The target is the ribonuclease P protein component from Spirochaetaceae.

Target sequence: MKENLTKNERLGKKSDLNRIFANGNTSKCYGAKILFLKSSLTYSRFAITIVRKFGNAVERNYTKRIFREFFRKQKFSIKESYDIVFVVYPGDFSYQNRLEQFNLLIKRANLVKSH

Starting nanobody, numbered sequentially rather than by an antibody scheme: QVQLVESGGGLVQAGGSLRLSCAASGNISGIYLVGWYRQTPGSQRELVATITFRNGRPAGNTNYVDSVKGRFTISGDNAKNTVYLQMSSLKPEDTAVYYCNLDRLSPGGDEVDQYWGQGTQVTVSS

Modelled complex:
């Protein structure tokens, strides 16, 4: 059974992204960075930003899609009430490499639920 | 176009202090993160500290990797487009090339403009 990201779980508003960039906590691994900020919502929201000169449109759309998939599949293991932005850097990274980047950043940001 | 120039590196004994500077030039508006990274030969660049800016002024948010908390301080100069890394209680393990990075959020929020400096060497002798 697949779980979908609802419209409410996506960060799309410019003002929200600006706020998270201005005030958020930051962590990095090779190939990606996470920005995150505690929110007043009962659920977490998610967005992906990509370095502007990243590949072509197909590569950028694929990269956004797999990071959305990673979040969707793991959202019940991720702490609630956070606004989360991934900044994704170019590189010759496989699907598995990107999954490892996602998991490592969530762990470094202390966003894994503890029970 | 943004250009970043690091300075202030050098040789220092363990326990000593250094202050790195990152001067940014060009048209810098909007919201952006300035960070210090470091790299040893054969390794990937490691995040050290970040500070957020809005329209050339520090926004006050700072972040540090655990290994430098309490020893390093990142700050910005309101009058200059310059970010500092004050390094205290330096250890031989802090020896690296230190790079300044600037990630600027696009107006649409879906892309980042990324800039790097050329780096400055810090060497901490025992």
């Amino acid at each position: 059974m697949k779980e979908n990201l609802t419209k409410n779980e996506r960060l799309g508003k410019k003002s929200d992204l600006n706020r998270i960039f201005a005030n958020g906590n930051t962590s990095k691994c090779y190939g990606a960075k996470i920005l995150f900020l505690k929110s007043s919502l009962t659920y977490s929201r998610f967005a992906i930003t990509i370095v502007r000169k990243f590949g072509n449109a197909v590569e950028r759309n694929y990269t956004k899609r797999i990071f959305r998939e990673f979040f969707r599949k793991q959202k019940f293991s991720i702490k609630e009430s956070y606004d989360i932005v991934f900044v994704v850097y170019p590189g010759d990274f496989s699907y598995q490499n990107r999954l490892e980047q996602f998991n490592l950043l969530i762990k470094r940001a202390n966003l894994v639920k503890s029970h | 176009q943004v250009q970043l120039v690091e300075s202030g590196g050098g040789l220092v004994q363990a326990g000593g202090s250094l202050r790195l500077s990152c001067a940014a030039s060009g048209n810098i508006s909007g919201i952006y993160l300035v960070g210090w990274y470091r790299q040893t030969p054969g390794s990937q660049r490691e995040l050290v500290a970040t500070i957020t800016f809005r329209n050339g002024r520090p926004a006050g948010n700072t972040n540090y990797v655990d290994s430098v908390k309490g020893r390093f301080t990142i700050s910005g100069d309101n009058a200059k487009n310059t970010v500092y890394l004050q390094m205290s209680s330096l250890k031989p393990e802090d020896t690296a090339v230190y790079y300044c990075n600037l990630d600027r959020l696009s107006p649409g929020g879906d892309e980042v403009d990324q800039y790097w400096g050329q780096g400055t060497q810090v060497t901490v002798s025992s």

All structures here are computed, as is every verdict on whether a change strengthens, weakens or preserves binding; nothing is measured.

N101→T, placed in CDR3 of the starting design, appears from the prediction to be unfavorable to binding. N101 only grazes the target's K33, yet the mutant has no reliable pose. So faint a contact does not explain the result. The starting design remains the parent, meaning the best design so far, on which each mutant is built.

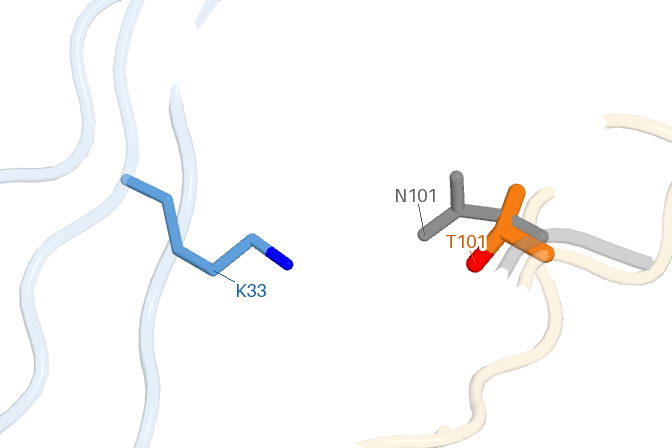
N101→T laid onto the parent's pose beside target K33, with the old side chain gray, the new one orange and target residues blue. Each close-up shows one of several predicted models, with close polar atoms joined by dashes; the discussion ignores those that don't recur across predictions.

Per the model, L105→Y, G108→F and D110→V together probably lower affinity for the target. In the parent's CDR3, L105 rests on the target's helical L17, N18 and F21, G108 makes no lasting contact, and D110 pairs backbone to backbone with target I50. The mutant cannot be placed with confidence. Added bulk or lost glycine flexibility may disturb the loop, but no single change can be blamed.

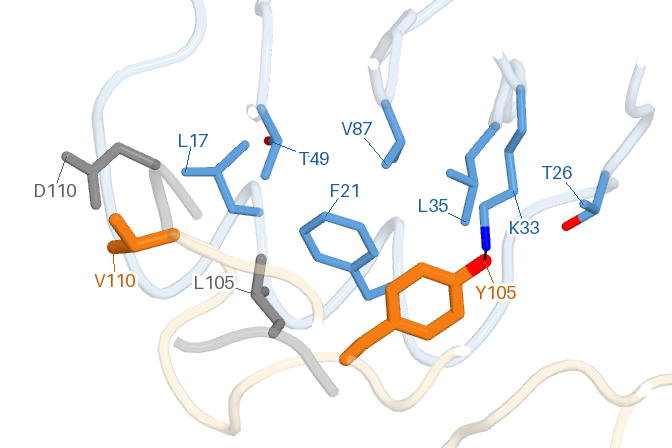
L105→Y and D110→V, with target L17, F21, T49 and V87 among the residues drawn.

Relative to the parent, a mutant with T50→V in CDR2 and D103→S and E111→G in CDR3 is predicted to bind worse. T50 hardly reaches the target's T26, but D103 forms a salt bridge with its K33 and a hydrogen bond with its Y89, and E111 lies against its R52. No dependable pose emerges. Removing acidic side chains that face basic ones may contribute, though the changes are not tested separately.

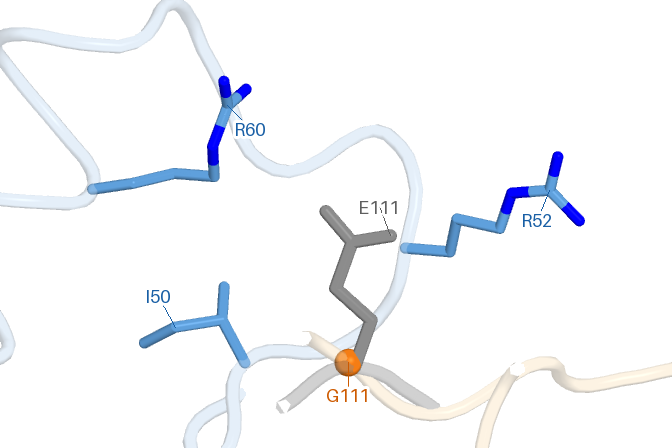
E111→G near target I50, R52 and R60.

The CDR3 combination P107→G, V112→I and D113→S seems, in the model, to work against binding. The parent's P107 backbone hydrogen-bonds to target K14. V112 touches target F21 and V87 while pairing with the backbone of I50 and R52, and D113 makes a salt bridge to that arginine. The mutant's placement is too uncertain to show which of these suffers, and it is dropped.

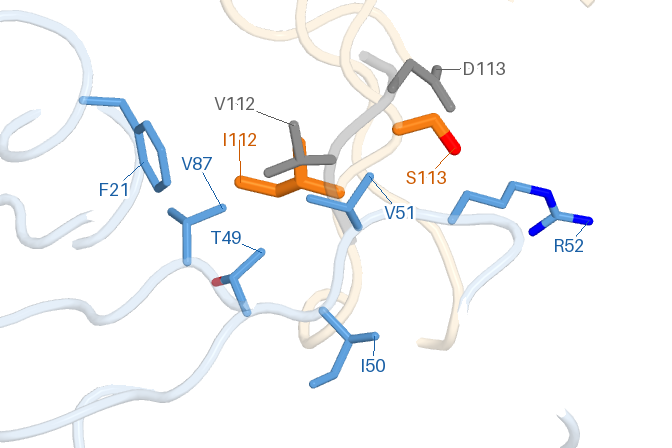
V112→I and D113→S, with target F21, I50, V51, R52 and V87.

According to the model, T52→A in CDR2 probably boosts affinity. Threonine hydrogen-bonds to the backbone of target F21 and sits against A22, whereas alanine keeps only the A22 contact. The bond from binder P107 to target K14 also disappears. Lost bonds do not explain a gain, but a smaller nonpolar side chain may sit more easily against this helix. The mutant becomes the parent.

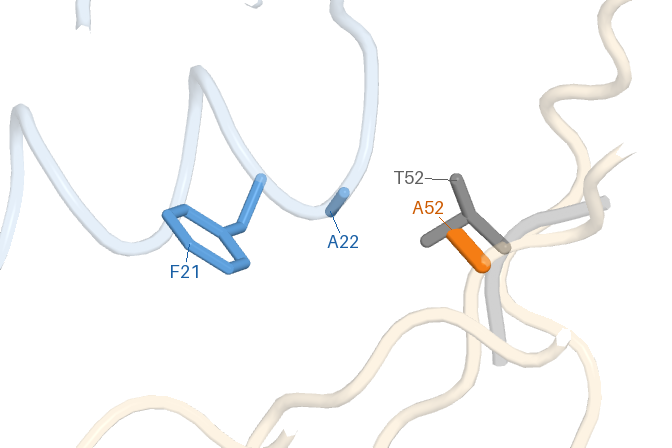
T52→A beside target F21 and A22.

Compared with this new parent, I31→M in CDR1 is expected to bind better. Isoleucine here touches the target's N18 and F21, and methionine extends the contact to A22. Its longer, unbranched chain plausibly follows the helix surface more closely. Elsewhere, binder L105 and the backbones of S106 and P107 engage target K14, while framework N61 loses its bond to the backbone of target G24. The change is carried forward.

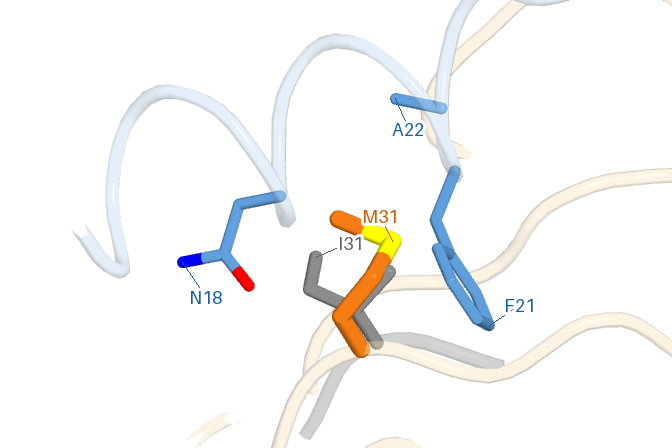
I31→M against target N18, F21 and A22.

D103→T, G109→L and Q114→D, made together in CDR3, seem strongly favorable to predicted binding. T103 trades the salt bridge with target K33 for a hydrogen bond and packs against both K33 and F21. L109 lies on target K14 and L17, which glycine only brushed. D114 keeps the glutamine's contact with target V51 and adds a salt bridge to K33, plus packing and a hydrogen bond with Y89.

In effect, the lysine's acidic partner moves from position 103 to 114, and the helix gains nonpolar cover. Binder N101 now also hydrogen-bonds to target K33, and framework W116 reaches target K28, though binder L33 loses packing on target F21 and L35. The credit belongs to the set, and this mutant becomes the parent.

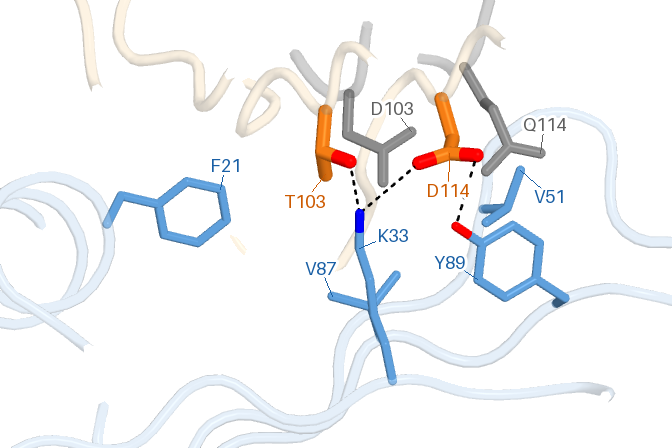
Q114→D and D103→T, with target F21, K33, V51, V87 and Y89.

The model suggests that R54→K in CDR2, with T103→A and L109→M in CDR3, lowers affinity. Position 54 goes from a faint contact with target N18 to nothing steady, and M109 covers target K14 and L17 as leucine does. A103 loses the hydrogen bond to target K33 and scarcely reaches it or F21. That is the most visible loss, although it is not isolated as the cause. The parent stays.

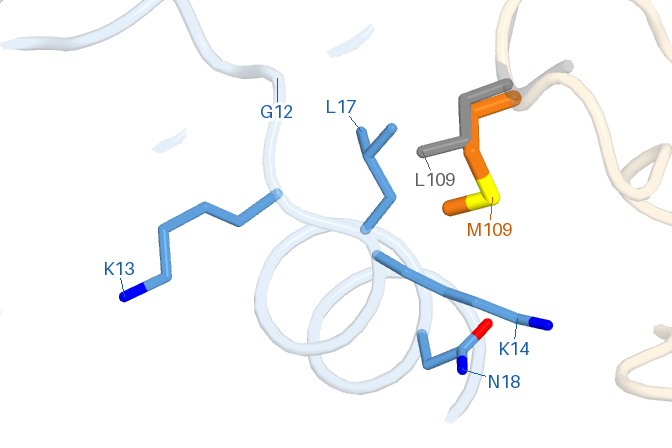
L109→M near target K13, K14, L17 and N18.

Next to the parent, L33→H in CDR1 is predicted to bind far worse. Leucine only skims the target's F21, T26 and L35, while histidine actually packs against F21, so the contacts do not account for the drop. One possibility is that a polar, rigid ring is poorly accommodated beside this largely nonpolar patch.

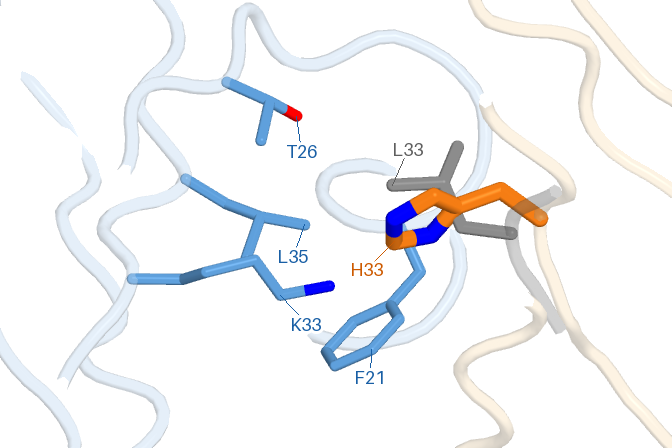
L33→H among target F21, T26, K33 and L35.

In the prediction, D114→G appears highly unfavorable to binding. Glycine removes the CDR3 side chain that pairs with target K33, hydrogen-bonds to Y89 and rests on V51, and the mutant has no trustworthy pose. This suggests that the aspartate anchors the loop, although glycine's extra flexibility could also matter.

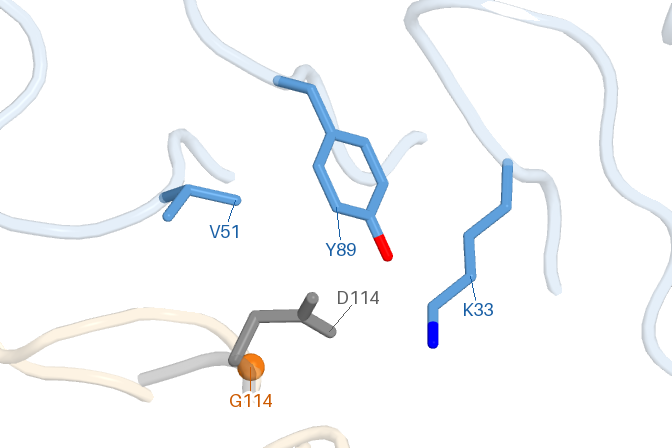
D114→G laid onto the parent's pose, with target K33, V51 and Y89.

Per the model, M31→T probably reduces affinity. Threonine still touches the target's N18 and F21 and gains a hydrogen bond to N18, but no longer reaches A22. Binder N61 also loses a backbone bond to target A22. The new polar contact apparently does not make up for the shorter reach along the helix, so methionine is retained.

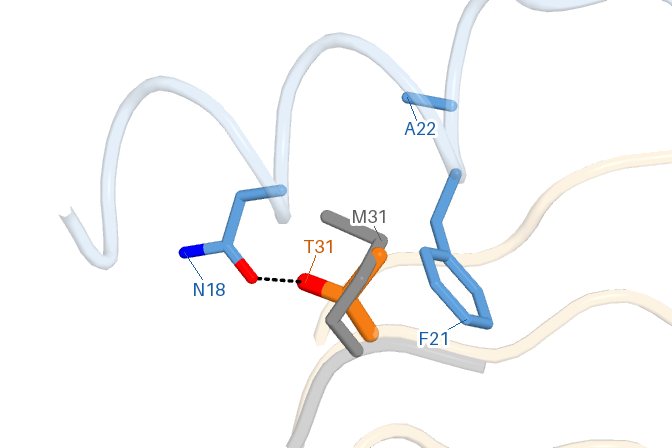
M31→T beside target N18, F21 and A22.

Relative to the parent, D114→S is expected to bind much more weakly. Serine keeps the contact with target V51 but loses the K33 salt bridge and all contact with Y89. Framework Y37 picks up a hydrogen bond to that lysine, without rescuing the mutant. Since serine fails as glycine does, the missing carboxylate is a likelier explanation than flexibility alone.

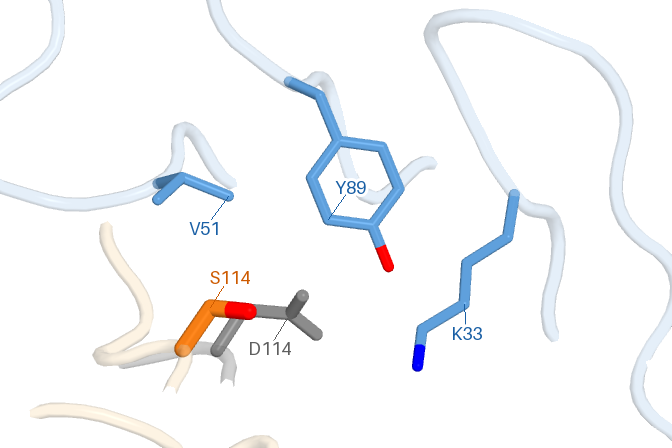
D114→S with target K33, V51 and Y89.

M31→Q seems, by the model's account, to be very unfavorable to binding. Glutamine is about as long as methionine, yet it touches only the target's N18 and leaves F21 and A22. Length is evidently not enough, and this stretch of helix probably needs a nonpolar side chain.

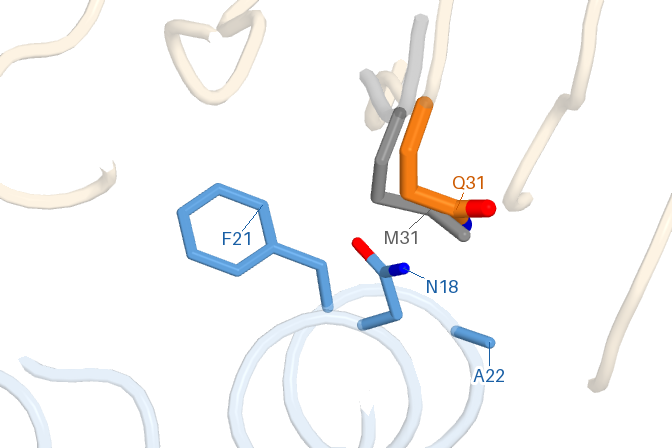
M31→Q beside target N18, F21 and A22.

The model indicates that L33→N, N101→S and E111→K together sharply lower affinity. In the parent, L33 lies lightly by target F21, T26 and L35, N101 hydrogen-bonds to target K33, and E111 forms a salt bridge with target R60. The mutant yields no convincing pose. Lysine facing arginine should be repulsive, but the other changes replace a nonpolar residue and a hydrogen-bond partner, so the cause is unresolved.

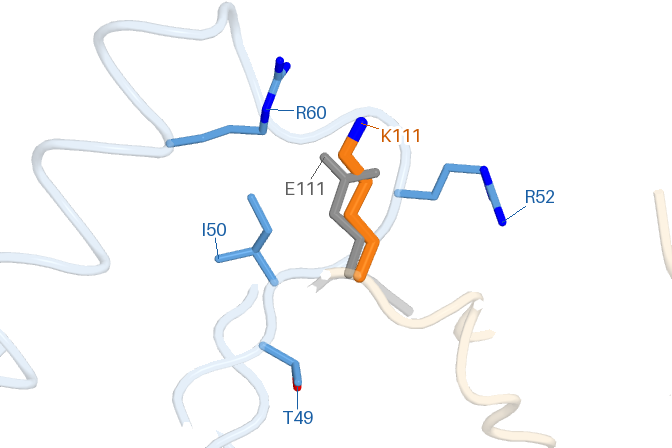
E111→K near target T49, I50, R52 and R60.

Against the parent, the mutant with M31→Y, T103→I and D110→E is predicted to bind far worse. Y31 retains only target N18, giving up F21 and A22. I103 still touches target F21 but, lacking a hydroxyl, loses its hold on K33. E110 preserves the aspartate's backbone bond to target I50 and its salt bridge to K64. The pose shifts, and binder A52 leaves target A22. The contacts point toward positions 31 and 103, without separating them.

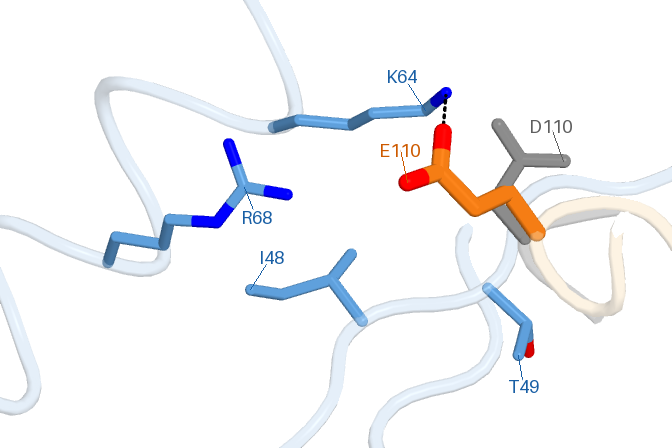
D110→E with target I48, T49, K64 and R68.

D113→G in CDR3 seems inconsequential for predicted binding. The salt bridge to target R52 disappears and glycine hardly touches the arginine, while binder E111 comes to lie against it. The neighbor may compensate, or an ion pair with this loop residue may simply be worth little. With no gain, the parent keeps D113.

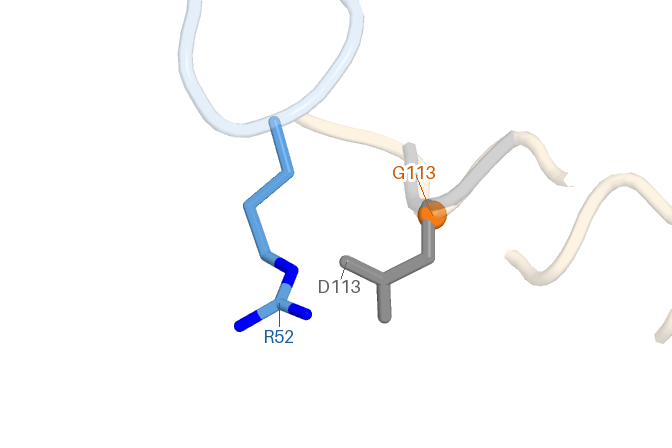
D113→G beside target R52.

Per the model, N55→G in CDR2 with D113→E and D114→Q in CDR3 probably lowers affinity a great deal. Position 55 has no stable target contact in either form, and E113 maintains the salt bridge to target R52. Q114 still rests on target V51 and Y89 but loses the K33 salt bridge and the Y89 hydrogen bond. Binder N101 and W116 also let go of target K33 and K28, respectively. The change at 114 is the likeliest cause, given the glycine and serine mutants there.

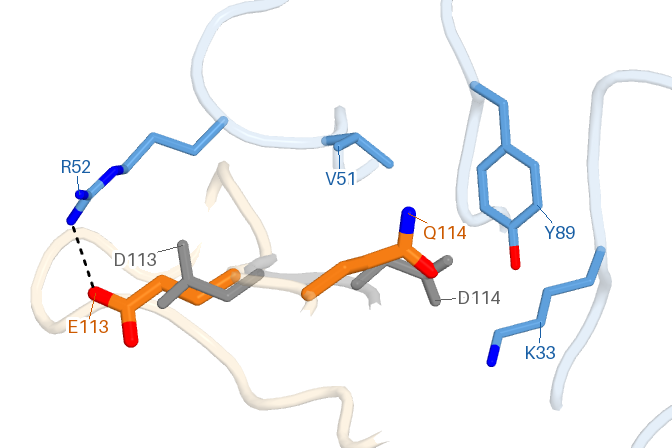
D114→Q and D113→E, with target K33, V51, R52 and Y89.

The best design overall carries I31→M, T52→A, D103→T, G109→L and Q114→D. It has a confidently modelled interface and is predicted to bind far better than the starting nanobody.

Final sequence: QVQLVESGGGLVQAGGSLRLSCAASGNISGMYLVGWYRQTPGSQRELVATIAFRNGRPAGNTNYVDSVKGRFTISGDNAKNTVYLQMSSLKPEDTAVYYCNLTRLSPGLDEVDDYWGQGTQVTVSS

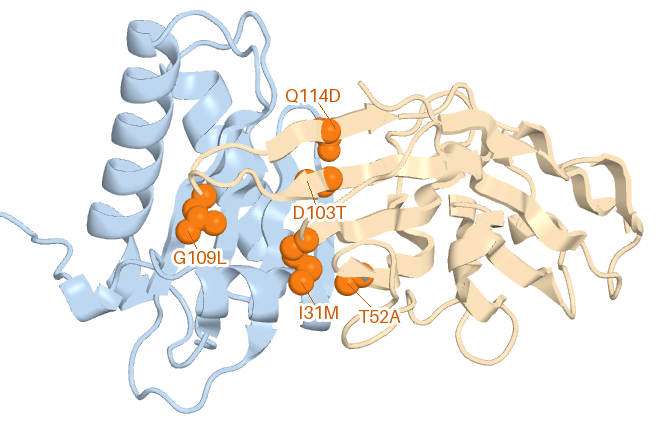
The whole final complex, with the target pale blue, the binder pale orange and side chains that differ from the start shown as orange spheres.

The predictions favor a binder that surrounds the target's K33 with polar partners. The clearest need is aspartate at binder position 114, which serves both K33 and Y89. It is supported by hydrogen bonds to the lysine from N101 and T103, although threonine's value is seen only in combined mutants.

Along the target helix from K14 to A22, the predictions favor nonpolar cover: a long, flexible methionine at binder position 31 and a small alanine at 52. Leucines at 105 and 109 complete that surface, but neither is tested alone. In the best model, binder D110 and V112 pair with the backbone of target I50 and R52, acids at 110 and 111 meet target K64 and R60, and framework residues contact the target from A22 to Y30. The salt bridge from binder D113 appears dispensable.

The changes to avoid, by these predictions, are loss of the carboxylate at 114, polar replacements at 31, histidine at 33 and, at least in the starting design, threonine at 101. An added hydrogen bond or closer contact does not by itself signal better predicted binding.